# Recognition of CTLA-4 by a helical minibinder

The target is cytotoxic T-lymphocyte protein 4 (CTLA-4): HHHHHHGSGSENLYFQSEAIQVTQPSVVLASSHGVASFPCEYSPSHNTDEVRVTVLRQTNDQMTEVCATTFTEKNTVGFLDYPFCSGTFNESRVNLTIQGLRAVDTGLYLCKVELMYPPPYFVGMGNGTQIYVID

The starting binder has 65 residues: MTEVEKVVEFLLSMFEALEQGKVTLEEARRHIRDRLREFLANGGEPKTEEEKAIFERAYEILRSQ

Folding the sequences together gives this model.
């Protein structure tokens, strides 16, 4: 089994201790109103009480945070301090919505999931969703 | 479990995540800062000498920039 940290090769199935796998669709077309919605799912759930989800946009030379929130059993509606992001959490699944998108915002958006509490800490990153925005 | 005990448990897990390379220093600082800010704003404080030492290590991480 070939093990590579950073995930740069093909899927490395050798146990990276305490990792989670994050999945998201490969492609989403934003609506005519500049709205894109897609799920971000993680596995295993580890029965975590606090889940932090960060949406990142990857460009050629950097990765920029778009929005982030922490979900709990009591707070399943997130991103409340971000005018262009919203999302809801249920059973290891986050339904993300990004609005106000313009053609220049076409690009690759990654979902990062952190299982914050209780210990141990787990983290995973999706392969990205290509969002196409056509004005 | 008390609120202080939960924060201590969280801090210890962040120290471990840092040591294991699961989180960058800047990420850990953000998480620690957010948790401590919330705890202290709600009137929380460490009680035992062990808890105080763990909080001091967290403060050292926050100051390391």
């Amino acid at each position: 089994h070939h093990h590579h940290h950073h995930g740069s090769g093909s899927e490395n199935l050798y146990f990276q201790s305490e990792a989670i796998q994050v999945t998201q669709p490969s492609v989403v077309l934003a609506s005519s109103h500049g709205v894109a919605s897609f799920p971000c799912e993680y596995s295993p759930s580890h029965n975590t009480d606090e889940v932090r989800v960060t949406v990142l946009r990857q460009t050629n030379d950097q990765m920029t945070e778009v929005c982030a929130t922490t979900f709990t059993e009591k707070n399943t509606v997130g991103f409340l301090d971000y005018p262009f992001c919203s999302g809801t959490f249920n059973e290891s699944r986050v339904n993300l919505t990004i609005q106000g998108l313009r053609a220049v915002d076409t690009g690759l958006y990654l979902c990062k999931v952190e299982l914050m509490y209780p210990p141990p800490y787990f983290v995973g990153m999706g392969n990205g969703t290509q969002i196409y925005v056509i004005d | 479990m008390t609120e202080v005990e939960k924060v201590v448990e969280f801090l210890l897990s962040m120290f471990e995540a840092l040591e294991q390379g699961k989180v960058t220093l800047e990420e850990a600082r953000r998480h620690i800062r957010d948790r401590l800010r919330e705890f202290l704003a709600n009137g929380g404080e460490p009680k035992t000498e062990e808890e105080k030492a763990i909080f001091e290590r967290a403060y050292e991480i926050l100051r390391s920039q």

The site centres on target M116, Y117, P119 and Y121, a largely hydrophobic stretch running from a strand into a loop. Beside it lie the charged target residues E50, R52, E65, K112 and E114. The binder covers the hydrophobic stretch with helix 1 and the following loop, and faces the charges with helix 2.

All structures and changes in binding described here are computed, not measured. Each candidate is made from, and compared with, the best design so far, called the baseline. Swaps always refer to the binder.

## 1. F10R/R30E/H31Y

Candidate F10R/R30E/H31Y has far lower predicted affinity than the baseline, and no reliable placement on the target. It puts a charge where F10 rests against target M116, reverses the charge that pairs R30 with target E65, and enlarges H31 beside target E114. Either charge swap could be costly, but their effects cannot be separated here.

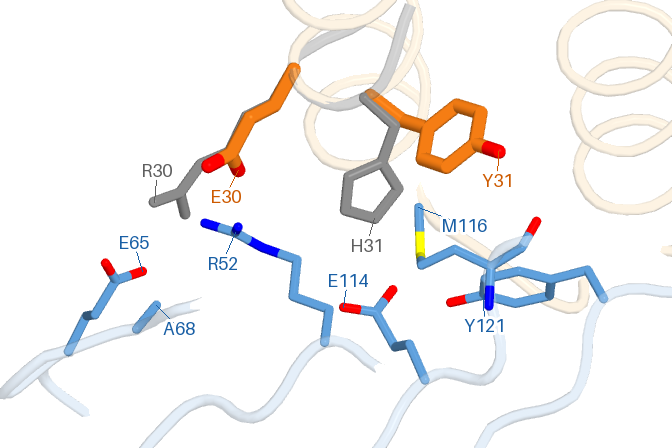
H31Y and R30E are overlaid on the earlier pose near target R52, E65, E114 and M116, with old side chains gray, new ones orange and target residues blue. Here and below, any dashes link polar atoms that lie close in one sampled model; the description keeps to bonds found in a majority of the models.

## 2. E9V

Given E9V, the candidate is expected to fall short of the baseline in binding. In helix 1, E9 hydrogen-bonds to target Y117 and lies against both that ring and target P119. Valine keeps only the proline contact. Binder F10 now touches target Y117, apparently without making up for the glutamate's reach and polar tip.

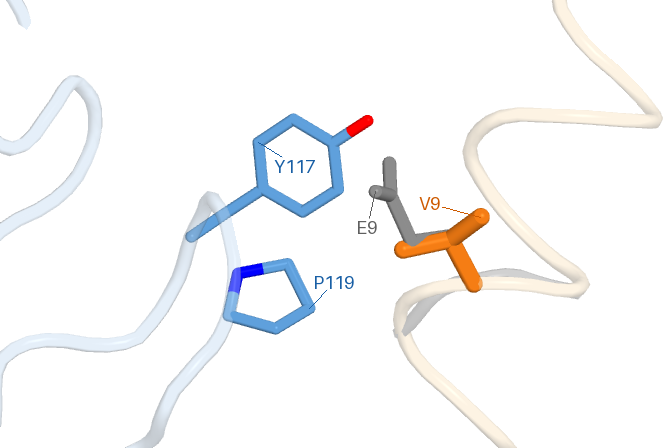
E9V is shown beside target Y117 and P119.

## 3. H31Y

As a result of H31Y, predicted affinity increases, and this candidate becomes the baseline. Tyrosine at this helix 2 position preserves the histidine's hydrogen bond to target E114 and its contact with M116, while adding packing against target R52 and E114. The longer aromatic side chain seems well suited to the border between hydrophobic and charged surfaces.

Elsewhere, binder F10 gains contact with target Y117, and binder E27 comes near the like-charged target E114. The result also points to F10R, R30E or both as the trouble in candidate 1.

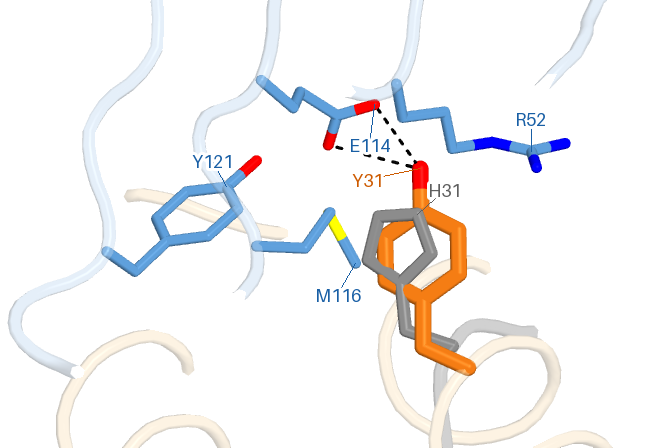
H31Y is shown among target R52, E114, M116 and Y121.

## 4. R30I

According to the model, R30I likely diminishes binding. R30, in helix 2, forms a salt bridge with target E65 while lying close to the positive target R52. Isoleucine makes no lasting contact, which suggests that the bridge is worth more than relief from the neighbouring repulsion.

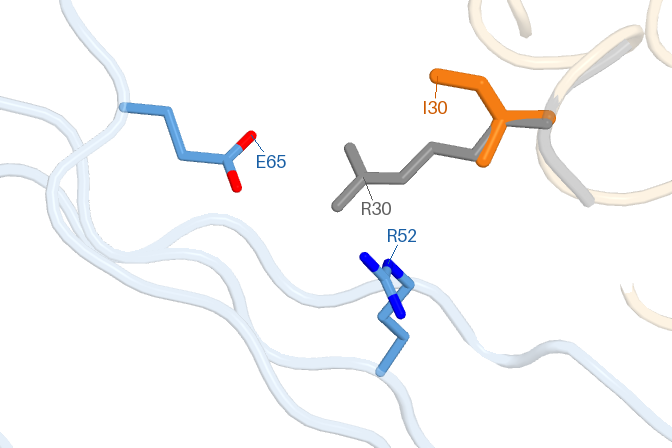
R30I is shown with target R52 and E65.

## 5. S13R/K22H/R35K

For S13R/K22H/R35K, modelled affinity is far below the baseline's, and the bound arrangement is uncertain. In the baseline, binder S13 meets target P119, binder K22 lies on target Y121, and binder R35 pairs with target E50. Arginine may be too bulky for the serine's place, though no swap is isolated.

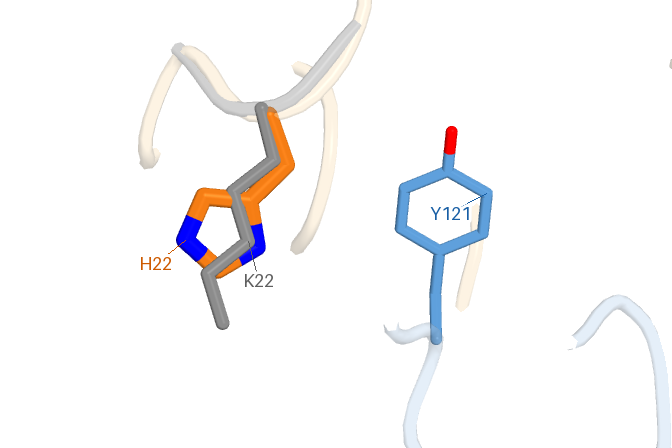
K22H is overlaid on the earlier pose beside target Y121.

## 6. M14R/K22Q/R35K

With M14R/K22Q/R35K, the candidate is expected to bind far more weakly than the baseline. Q22 still touches target Y121, and K35 still bridges to target E50. The larger rearrangement is in helix 1, where M14 had rested on target Y121. R14 instead lies against target M116 and hydrogen-bonds to its backbone, and binder A17 also leaves target Y121. The new bond may be poor compensation for uncovering that ring.

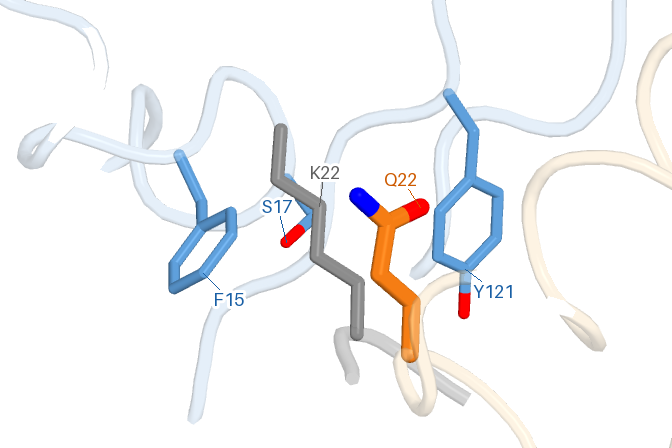
K22Q is shown with target F15, S17 and Y121.

## 7. F10L/V23L/R30K

Following F10L/V23L/R30K, computed affinity drops sharply, and no dependable complex emerges. The swaps look conservative, but together they alter the ring against target M116 and Y117, the loop side chain on target Y121, and the partner of target E65. Shape and reach may matter as much as chemical class.

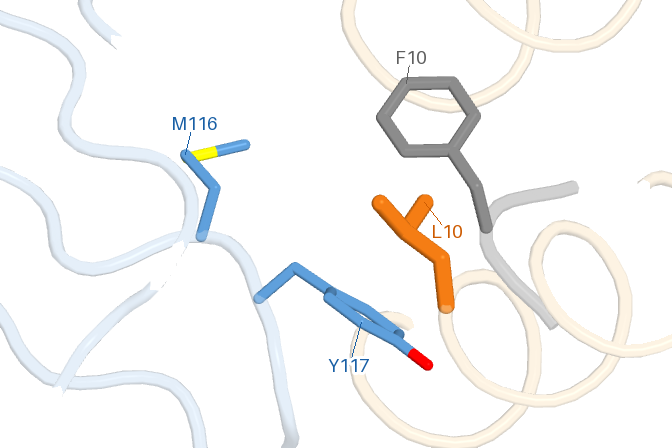
F10L is shown beside target M116 and Y117.

## 8. R35Y

The model indicates that R35Y likely weakens binding. The salt bridge from helix 2 to target E50 becomes a hydrogen bond, and binder F10 loses target Y117. Although binder K6 gains a bridge to target E50, a neutral ring at position 35 seems an inadequate substitute for a positive charge.

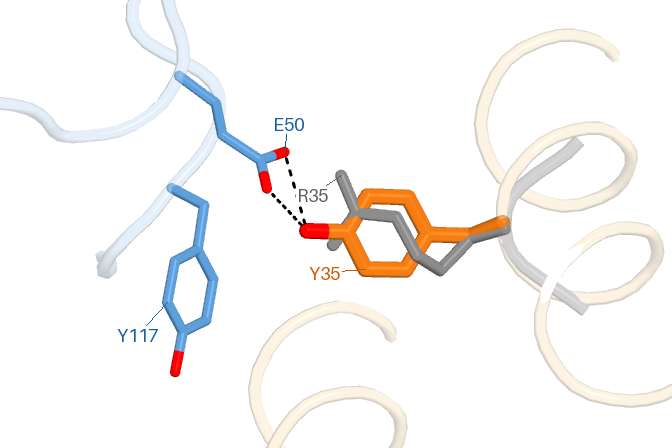
R35Y is shown with target E50 and Y117.

## 9. V23I/E26K/E38A

Candidate V23I/E26K/E38A has higher predicted affinity than the baseline, and all three swaps are carried forward. In the loop, I23 keeps the valine's contact with target Y121, while binder M14 gains contact with target M116. Positions 26 and 38 of helix 2 have no persistent target partner before or after. Snugger packing could explain the gain, as could less negative charge near the target's glutamates.

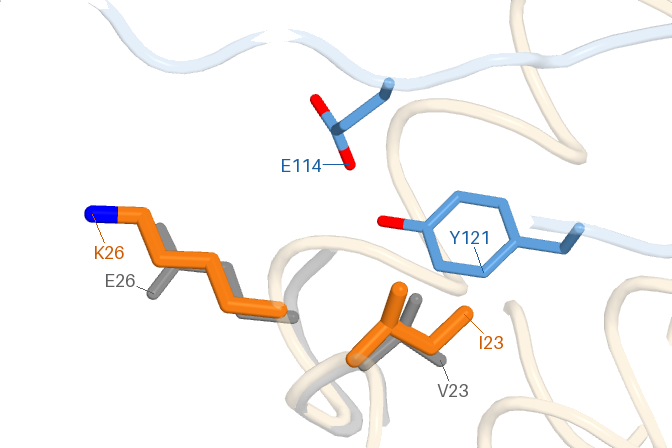
V23I and E26K are shown with target E114 and Y121.

## 10. E49P

Given E49P, the candidate is expected to bind about as well as the baseline, and the swap is not kept. Neither residue at this helix 3 position engages the target. Proline often disrupts helices, but is probably tolerated here because it falls near the start of one.

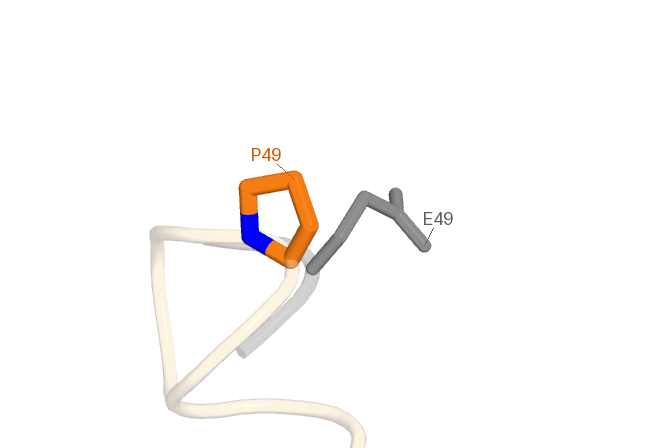
E49P is shown with no target residue close enough to draw.

## 11. Y31R

As a result of Y31R, predicted affinity falls steeply, and the model cannot place the binder with confidence. The tyrosine lies against target R52, E114 and M116. Arginine could in principle pair with target E114, but it removes the ring and may be repelled by target R52.

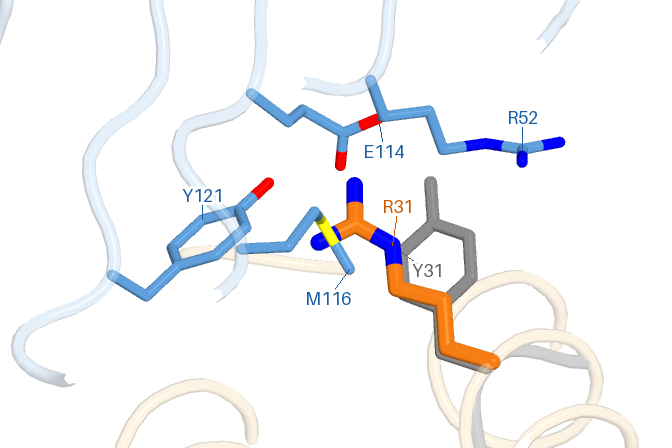
Y31R is overlaid on the earlier pose among target R52, E114, M116 and Y121.

## 12. F10Y

By the model's account, F10Y likely has little effect on binding, so F10 stays. Both rings pack against target M116 and Y117. The added hydroxyl finds no hydrogen-bond partner on the target, suggesting that the ring itself does the work.

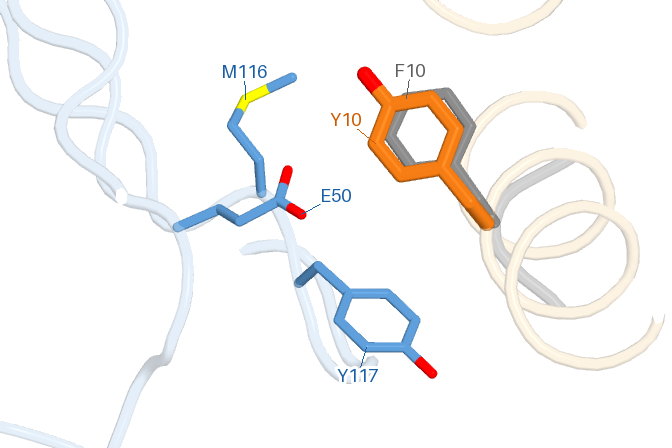
F10Y is shown with target E50, M116 and Y117.

## 13. K6R/S13F/R30D

For K6R/S13F/R30D, computed affinity is far lower than the baseline's, with no trustworthy binding geometry. K6R alters a contact with target Y117, S13F puts a large ring where serine meets target P119, and R30D sets an acid opposite target E65. Crowding and repulsion are both plausible causes.

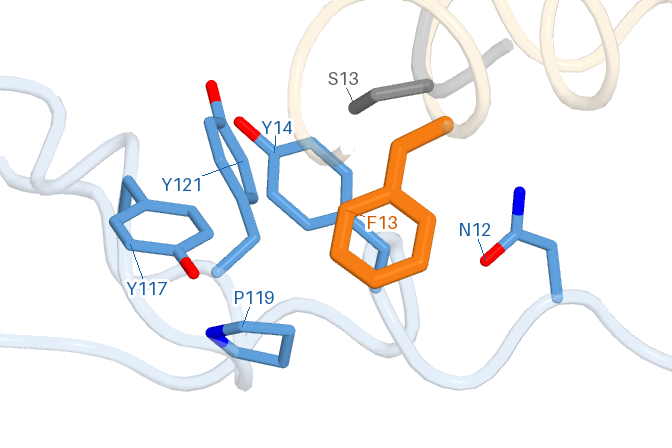
S13F is shown with target N12, Y14, Y117, P119 and Y121.

## 14. R35K

With R35K alone, the candidate is expected to roughly equal the baseline in binding, and R35 is retained. Lysine preserves the salt bridge to target E50. Taken with R35Y, this suggests that the position mainly needs a positive charge, and that the losses in candidates 5 and 6 involve their other swaps.

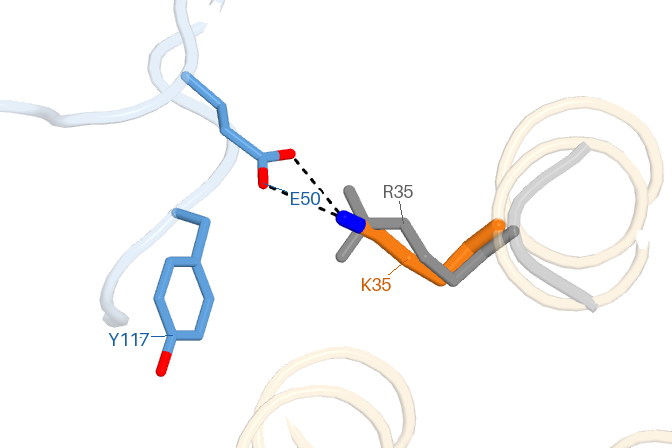
R35K is shown beside target E50 and Y117.

## 15. S13T

Following S13T, modelled affinity decreases greatly. Threonine keeps the serine's contact with target P119 and also reaches target Y121, but binder F10 loses target Y117. The extra methyl group may wedge helix 1 out of its preferred seat, so an added contact need not mean a better fit.

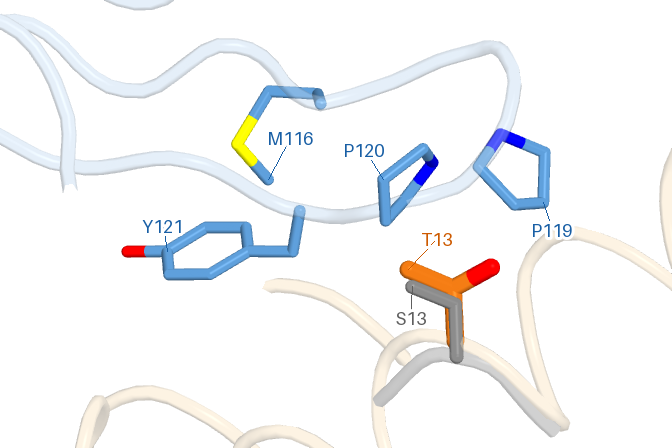
S13T is shown among target M116, P119, P120 and Y121.

## 16. V8A/K22Q/L40K

The model suggests that V8A/K22Q/L40K likely enhances binding, and the candidate becomes the baseline. In the loop, K22 had touched target Y121 and formed a salt bridge with target E18. Q22 keeps the ring contact and trades the bridge for a hydrogen bond to the backbone of target S17. Binder positions 8 and 40 stay off the interface, yet cannot be excluded as contributors.

Target S17 ends the construct's tag and cleavage sequence, so this bond may not carry over to the natural protein. Still, the tolerance of Q22 here leaves M14R as the main suspect in candidate 6.

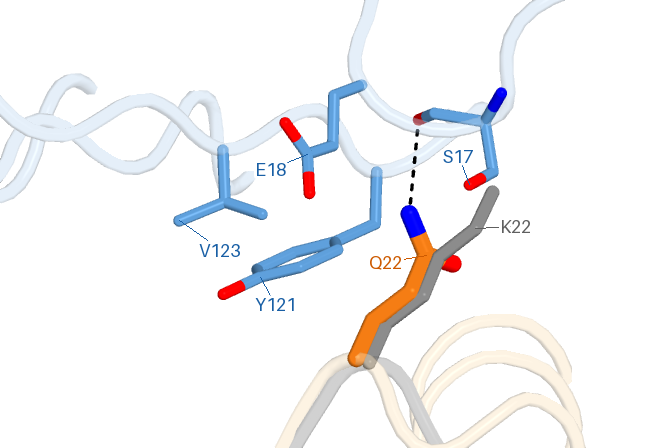
K22Q is shown with target S17, E18, Y121 and V123.

## 17. S13V

Candidate S13V has far lower predicted affinity than the baseline. Valine still meets target P119, and binder E16 gains contact with F15 in the target's tag, so the contacts do not explain the loss. Valine and threonine both branch next to the backbone, and that shape may fit poorly here.

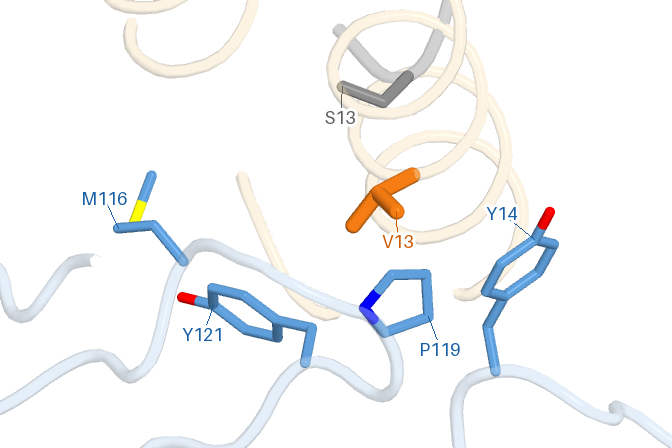
S13V is shown among target Y14, M116, P119 and Y121.

## What the target asks of a binder

The best design is candidate 16, which carries V8A/K22Q/V23I/E26K/H31Y/E38A/L40K: MTEVEKVAEFLLSMFEALEQGQITLKEARRYIRDRLRAFKANGGEPKTEEEKAIFERAYEILRSQ

It is predicted to bind far better than the starting design, through a confidently modelled interface.

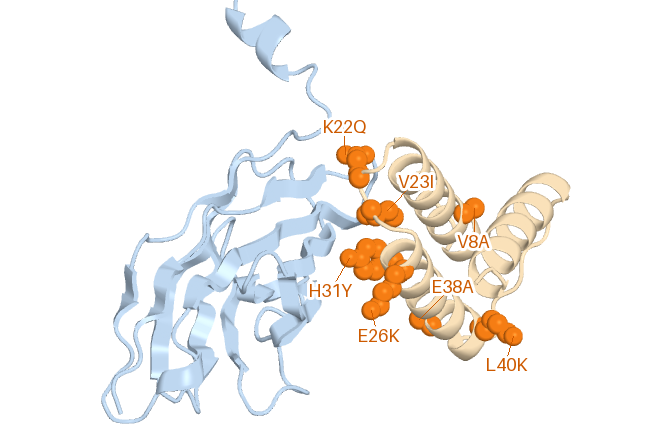
The final complex is shown with the target pale blue, the binder pale orange and the side chains that differ from the start as orange spheres.

Along the hydrophobic stretch, the predictions favor a close fit by helix 1. Binder position 9 prefers glutamate, hydrogen-bonded to target Y117, over valine. Position 10 accepts phenylalanine or tyrosine against target M116 and Y117, and position 13 does best with the small serine against target P119. Binder M14, A17 and I23 give target Y121 a nonpolar cover, with Q22 alongside.

Across the charged surface, the predictions favor tyrosine at binder position 31, touching target R52 and M116 and hydrogen-bonding to target E114. Around it, binder R30 pairs with target E65, and arginine or lysine at position 35 pairs with target E50. Binder E27 bridges to target K112, though its contribution is untested. The models argue against enlarging binder S13, replacing Y31 with arginine, or removing the positive charge at 30 or 35. Less certainly, since those swaps come only in groups, they also disfavor arginine in place of binder F10 or M14.